# Refining a nanobody against Cmr5

Cmr5 is a small helical subunit of type III-B CRISPR complexes, and a bacterial version served here as the target for a nanobody. The site comprised its N-terminal segment, a tryptophan-bearing loop and one face of its C-terminal helix.

Target sequence: MEFSKAELEKAISLLSSTIINCEKMQLKFSEGTSQHSLLRNRIKALYISKSLLSWDKTTNYTRKDLREALPPIVSIINKTKKAQSKYEKGSSQFNRFQHIIQAMLISKTFIESQINIDSEL

Starting nanobody: QVQLVESGGALVQPGGSLRLSCAASGFIPGYLGDRWYRQAPGKEREWVATISKDSIVIAYEDSVKGRFTISRDDARNTVYLQMNSLKPEDTAVYYCAKVFKVPSTGLLGESWGQGTQVTVSS

The predicted pose of the binder on its target:
Amino acid sequence: MEFSKAELEKAISLLSSTIINCEKMQLKFSEGTSQHSLLRNRIKALYISKSLLSWDKTTNYTRKDLREALPPIVSIINKTKKAQSKYEKGSSQFNRFQHIIQAMLISKTFIESQINIDSEL
Amino acid sequence: QVQLVESGGALVQPGGSLRLSCAASGFIPGYLGDRWYRQAPGKEREWVATISKDSIVIAYEDSVKGRFTISRDDARNTVYLQMNSLKPEDTAVYYCAKVFKVPSTGLLGESWGQGTQVTVSS
């Protein structure tokens, strides 16, 4: 997979806004509920993704953290595709969802690559 | 511990091509991938390209994407930068780097070569 700097920067921006939205939504649920835990796992996965795409020197994530980040990212892809299906192709809403899906697909690729690399350590 | 030696820099006319090589010797615990950087006179060093250890993730600075290709020959422990359609603004000292995870801290480190000069002029 080959990426431009511009593609990665757009993905990072969308990851950042998704984190903010998840953090706002998490405030609506009590700790210990399934909804709060789901959002906690999503937020962690999004931060891992952002760190990997940014080539951030603060990549102190374990192999377990990386493997656990994949299901939340895949879940966001699936739910976003389902929401997108309600809109006409070419509409602004459809296109906005498509950009989010692309950002999550890029994130999945980086996480999978890092897991593959770490398995050789 | 690891030594990186860049080579292949030269004077070339606009539109020309060069292939830079980065030969590595020694072992790097926690190796994650390779990068090329460049530094033009009077400017800050800038990132050019990255290839992950598994070669699955490859990324380029916008101004070089489509013209430059990063690759690696694991058998020769050598990383390449194929540069096509060269322009005067590509004139710089080019550095390769190996990126690794420092075991004691988990932070990223880089080992750098000494650089090779690329000059593009008519």

Residues are numbered sequentially along each chain, not by an antibody scheme. Binding was never measured; every structure and outcome came from a prediction model.

In the starting complex, nanobody I58 and Y60 formed backbone hydrogen bonds along target M1, F3 and K5. CDR2, the second binding loop, also lay against the target helix at F110, S113 and I117. Nanobody R35 and T50 met target W55, while CDR3 rested on target K57 and T58.

Each step made one or two swaps in the baseline, the best nanobody so far, and was compared with it.

## Step 1: Y31I and L108R

With Y31I in CDR1 and L108R in CDR3, the design ranked far higher and became the baseline. Leucine 108 had touched target K57, whereas the longer arginine also reached W55. Nanobody K101 gained a salt bridge to target D118, and L107 gained target T59 and N60. Position 31 stayed marginal, grazing target I117 and now L121. These contacts suggested a better-seated CDR3, although the swaps were not separated.

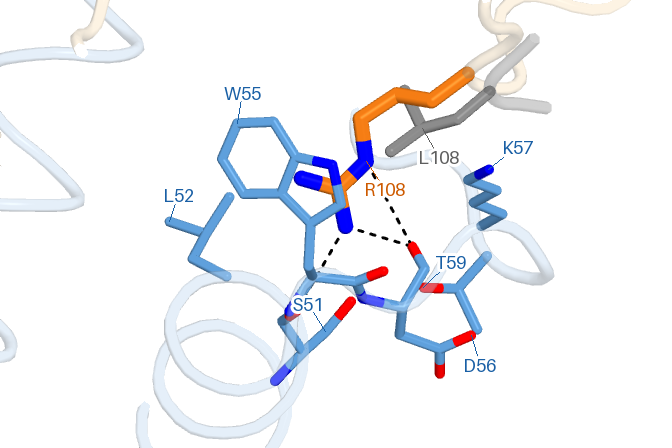
L108R near target W55, D56 and K57, with the old side chain gray, the new one orange and target residues blue. These views use one predicted model apiece and draw its polar contacts as dashes; the discussion ignores those that don't recur across predictions.

## Step 2: G30W and K101N

The pair G30W and K101N came out behind in the prediction and was dropped. In CDR1, tryptophan leaned on target L121, which glycine had only brushed. In CDR3, the shorter, neutral asparagine lost the salt bridge to target D118. Nanobody V99 also left target W55, and L107 left target T59 and N60. The CDR3 losses may have outweighed the added packing.

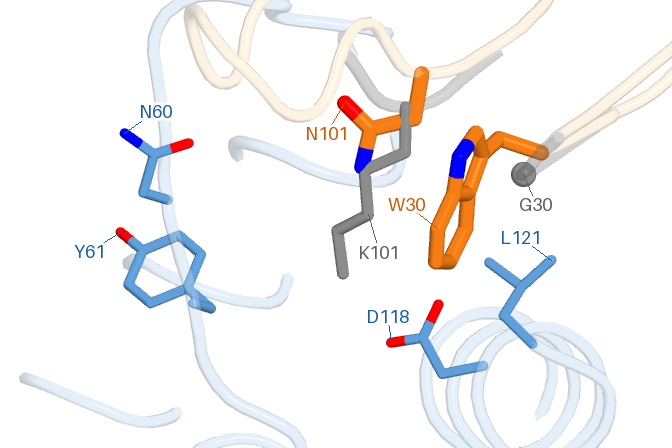
K101N and G30W with target N60, Y61, D118 and L121.

## Step 3: G106Q

G106Q left the ranking essentially unchanged, so glycine stayed. Glutamine at this CDR3 position settled against target N60, previously only just within reach. Contact between two flexible polar groups may have offered little over their contact with water.

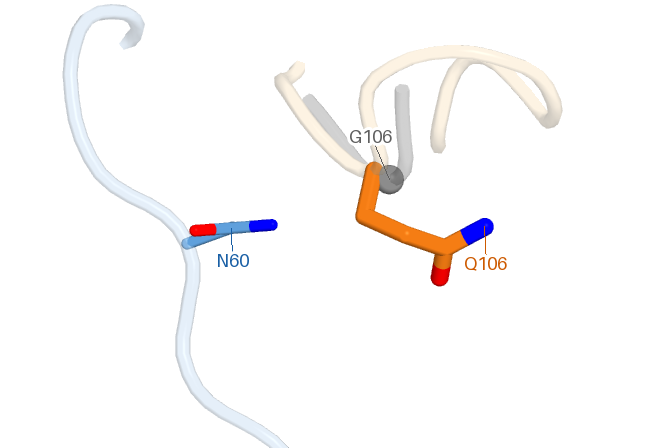
G106Q beside target N60.

## Step 4: R108F

The calculation strongly disfavored R108F, and arginine was retained. Phenylalanine kept target W55 but lost K57. The nanobody also lost the K101 salt bridge and the packing of L107 on target T59 and D62 on target K5. A rigid nonpolar ring apparently could not replace a flexible chain with a polar tip.

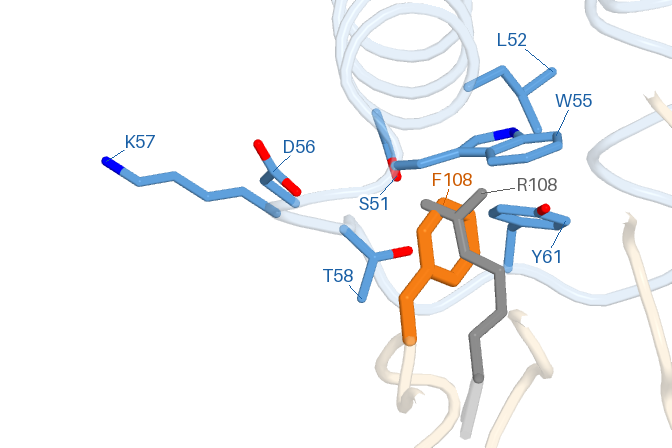
R108F among target W55, D56, K57 and Y61.

## Step 5: V57I

V57I, in CDR2, was predicted to bind better and entered the baseline. Valine had contacted target F110; isoleucine, one carbon larger, covered T109 and S113 as well. It probably filled the space against the helix more completely while keeping valine's branching next to the backbone.

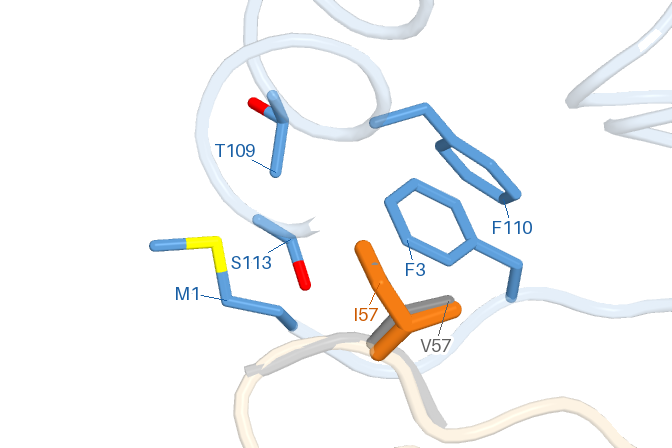
V57I facing target T109, F110 and S113.

## Step 6: L107E and R108L

Swapped together, L107E and R108L ranked lower, and the baseline stood. Leucine 107 had lain along target T58, T59 and N60, but glutamate merely skimmed K57. In this baseline R108 touched target K57 and hydrogen-bonded to Q114; leucine, whose side chain cannot form such a bond, met W55 instead. Either loss could have contributed.

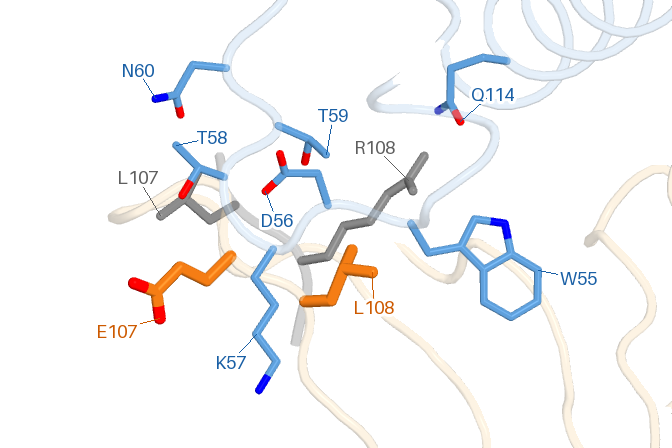
R108L and L107E with the target loop from W55 to N60 and target Q114.

## Step 7: G30H and R108L

Combining G30H with R108L was disfavored, and neither was kept. Histidine added packing on target L121. Leucine touched target W55 and K57 but gave up the Q114 hydrogen bond, and nanobody D62 stopped packing on target K5. Both variants carrying R108L had now fallen behind, which implicated that swap without isolating it.

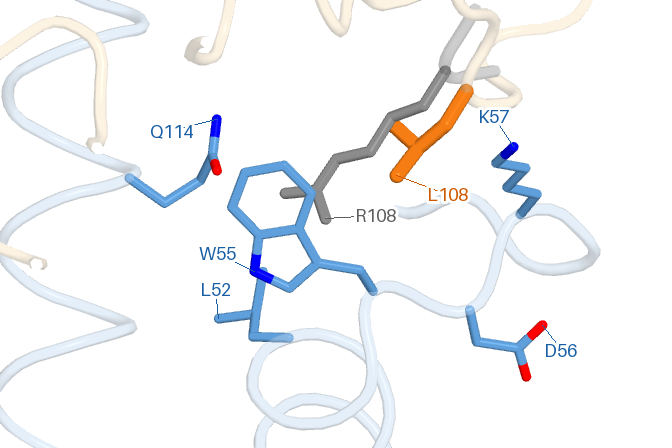
R108L near target W55, K57 and Q114.

## Step 8: R108Y

On its own, R108Y was predicted to bind worse and was set aside. Tyrosine stayed against target K57 but, despite its hydroxyl, did not bond to Q114. Nanobody K101 lost target D118, and L107 lost target T59 and N60, suggesting that position 108 influenced how the rest of CDR3 sat.

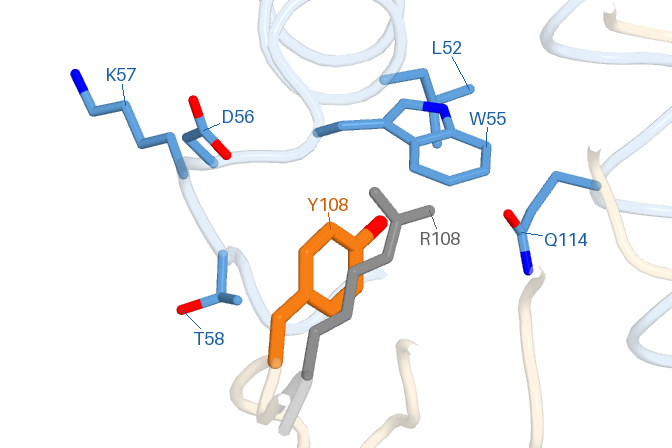
R108Y with target W55, K57, T58 and Q114.

## Step 9: I57T

The I57T variant came out behind in the prediction, leaving isoleucine in place. Threonine retained target F110 but not T109 or S113, although nanobody D54 picked up packing on S113. Threonine branches like isoleucine but is smaller and polar, so the helix face seemed to reward nonpolar bulk.

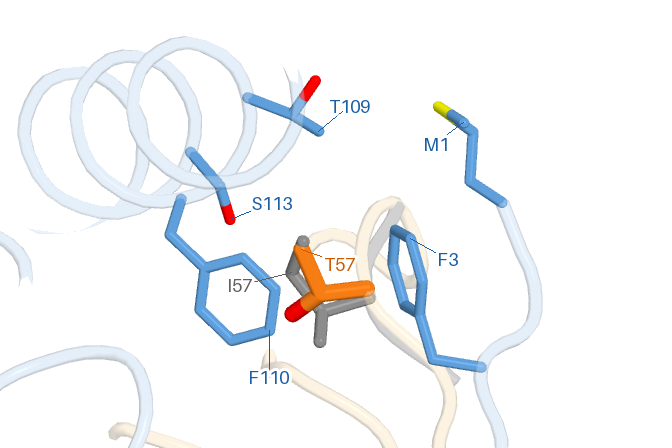
I57T beside target T109, F110 and S113.

## Step 10: R108F

Repeated on the baseline containing I57, R108F ranked far lower and was again discarded. Phenylalanine touched target K57 and made a backbone hydrogen bond with it, while the bond to Q114 disappeared. The new bond evidently did not compensate for removing arginine, though the contacts alone did not explain so large a drop.

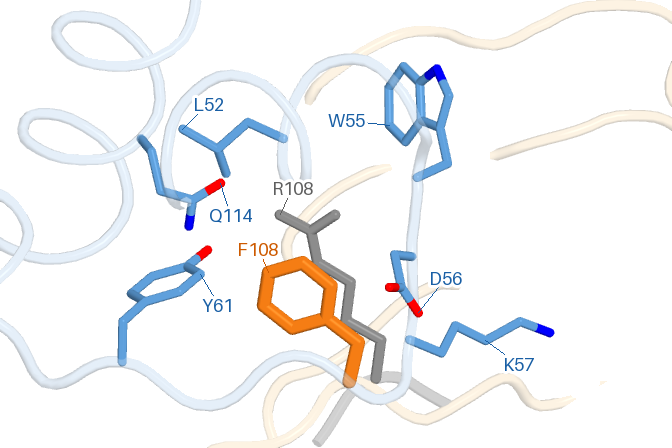
R108F near target W55, K57, Y61 and Q114.

## Step 11: I57Y and K101N

I57Y with K101N fell far behind in the prediction and was rejected. The model could not place this nanobody reliably, so no new contacts could be read. Tyrosine may have been too large for isoleucine's place on the target helix, and asparagine lacked the charge to pair with target D118, but their shares remained unknown.

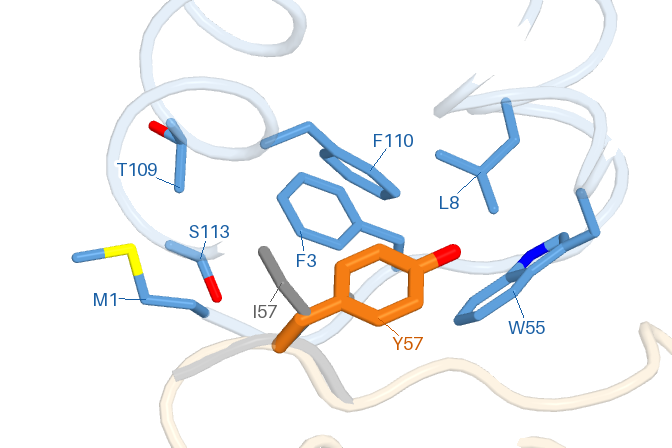
I57Y laid onto the earlier design's pose, among target F3, T109, F110 and S113.

## Step 12: I58K and L107E

A design carrying I58K and L107E ranked about level with the baseline, which was kept. In CDR2, lysine preserved the packing on target E2 and the bonds to M1 and F3, as backbone pairing often allows. Glutamate 107 held target T58 but not T59 or N60. Also gone were the nanobody's K101 salt bridge, its R108 bond to target Q114 and its E110 contact with target K57. The contacts did not account for the level result, which cautioned against treating any of those lost as essential.

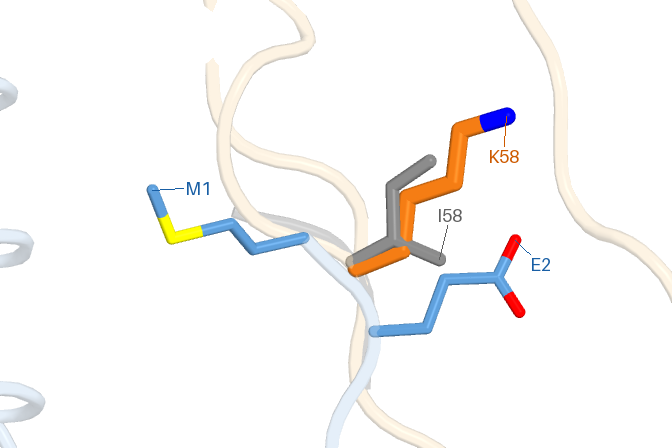
I58K alongside target M1 and E2.

## Step 13: L32V and I57L

L32V and I57L together were predicted to bind much worse and went no further. In CDR1, valine rested on target I117, where leucine had lightly touched Q114, I117, D118 and L121. Leucine 57 reached the same helix residues as isoleucine, and nanobody L107 lost target N60. These modest changes left the large effect unexplained; altered side-chain shape at either position may have mattered.

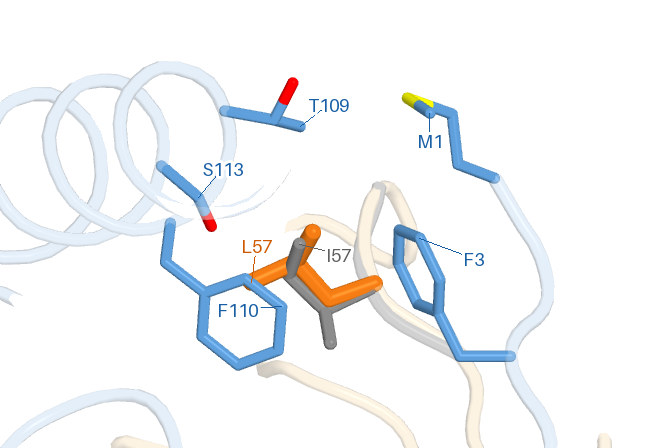
I57L facing target T109, F110 and S113.

## Step 14: I56F and R108Y

The calculation disfavored I56F paired with R108Y, so the baseline held. In CDR2, position 56 traded packing on target S113 for a backbone bond to M1. Tyrosine 108 touched target W55 and K57 but lost Q114. Nanobody D54 lost its bond to target N116, and L107 left target T59 and N60. Because R108Y alone had also ranked lower, the effect of I56F was unclear.

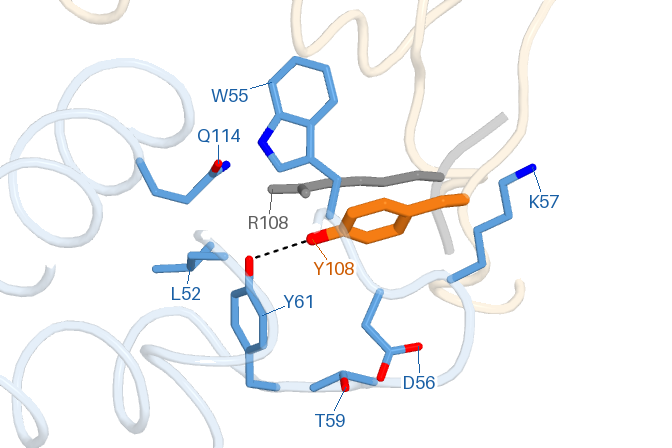
R108Y among target W55, K57, T59 and Q114.

## Step 15: G33A and S52T

G33A in CDR1 and S52T in CDR2 came out ahead in the prediction, and both were kept. Glycine had made no stable contact, and serine had only grazed target S113 and I117. Each swap added a methyl group, and both new residues packed against target W55, although nanobody E110 lost its packing on target K57. A closer fit around the tryptophan ring was the likely benefit, but neither swap could be credited alone.

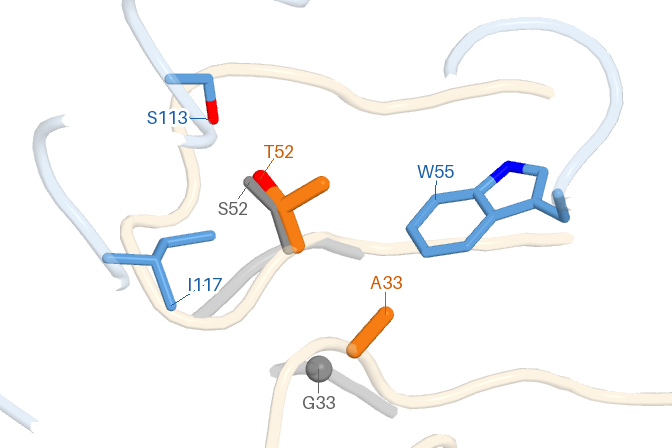
S52T and G33A with target W55, S113 and I117.

## The resulting nanobody

The best design carried Y31I, G33A, S52T, V57I and L108R, and ranked far higher than the start, with a confidently predicted interface.

Final sequence: QVQLVESGGALVQPGGSLRLSCAASGFIPGILADRWYRQAPGKEREWVATITKDSIIIAYEDSVKGRFTISRDDARNTVYLQMNSLKPEDTAVYYCAKVFKVPSTGLRGESWGQGTQVTVSS

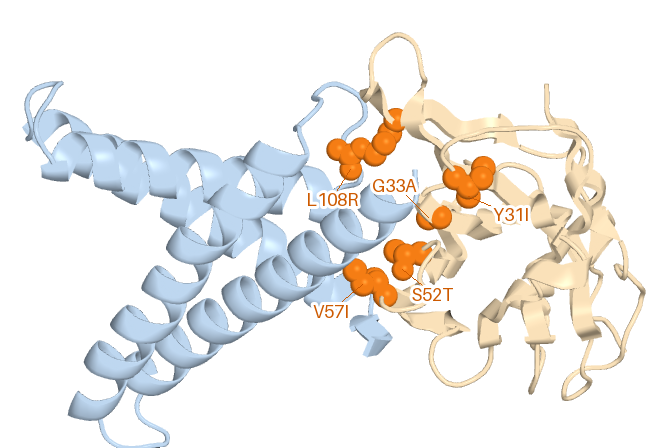
The whole final complex, with the target pale blue, the nanobody pale orange and side chains that differ from the start as orange spheres.

## What the predictions favored against Cmr5

The favored design paired its backbone with the target's N-terminal segment through I58 and Y60, supported by hydrogen bonds from D62 to the backbone of target K5 and A6. Against the target helix, isoleucine was the preferred residue tried at nanobody position 57, while D54 bonded to target S113 and N116 and K101 supplied a positive charge opposite target D118.

Target W55 was surrounded by compact nanobody side chains, A33, T50, T52 and V99, together with R35 and R108. The predictions favored arginine at 108, plausibly for its reach and hydrogen bonding; in the final model it bonded to the backbone of target S51 and D56. Nearby, nonpolar L107 covered target T58 to N60, and E110 formed a salt bridge with target K57.

The clearest things to avoid in the nanobody were phenylalanine or tyrosine at 108 and threonine at 57, each disfavored alone. Large residues at 30, L32V, I56F, I57L, I57Y, K101N and R108L ranked lower but were tested only in pairs, so the case against each was weaker. Overall, the predictions favored small additions of nonpolar bulk against target W55 and the helix around F110, with a long, positively charged side chain at nanobody position 108.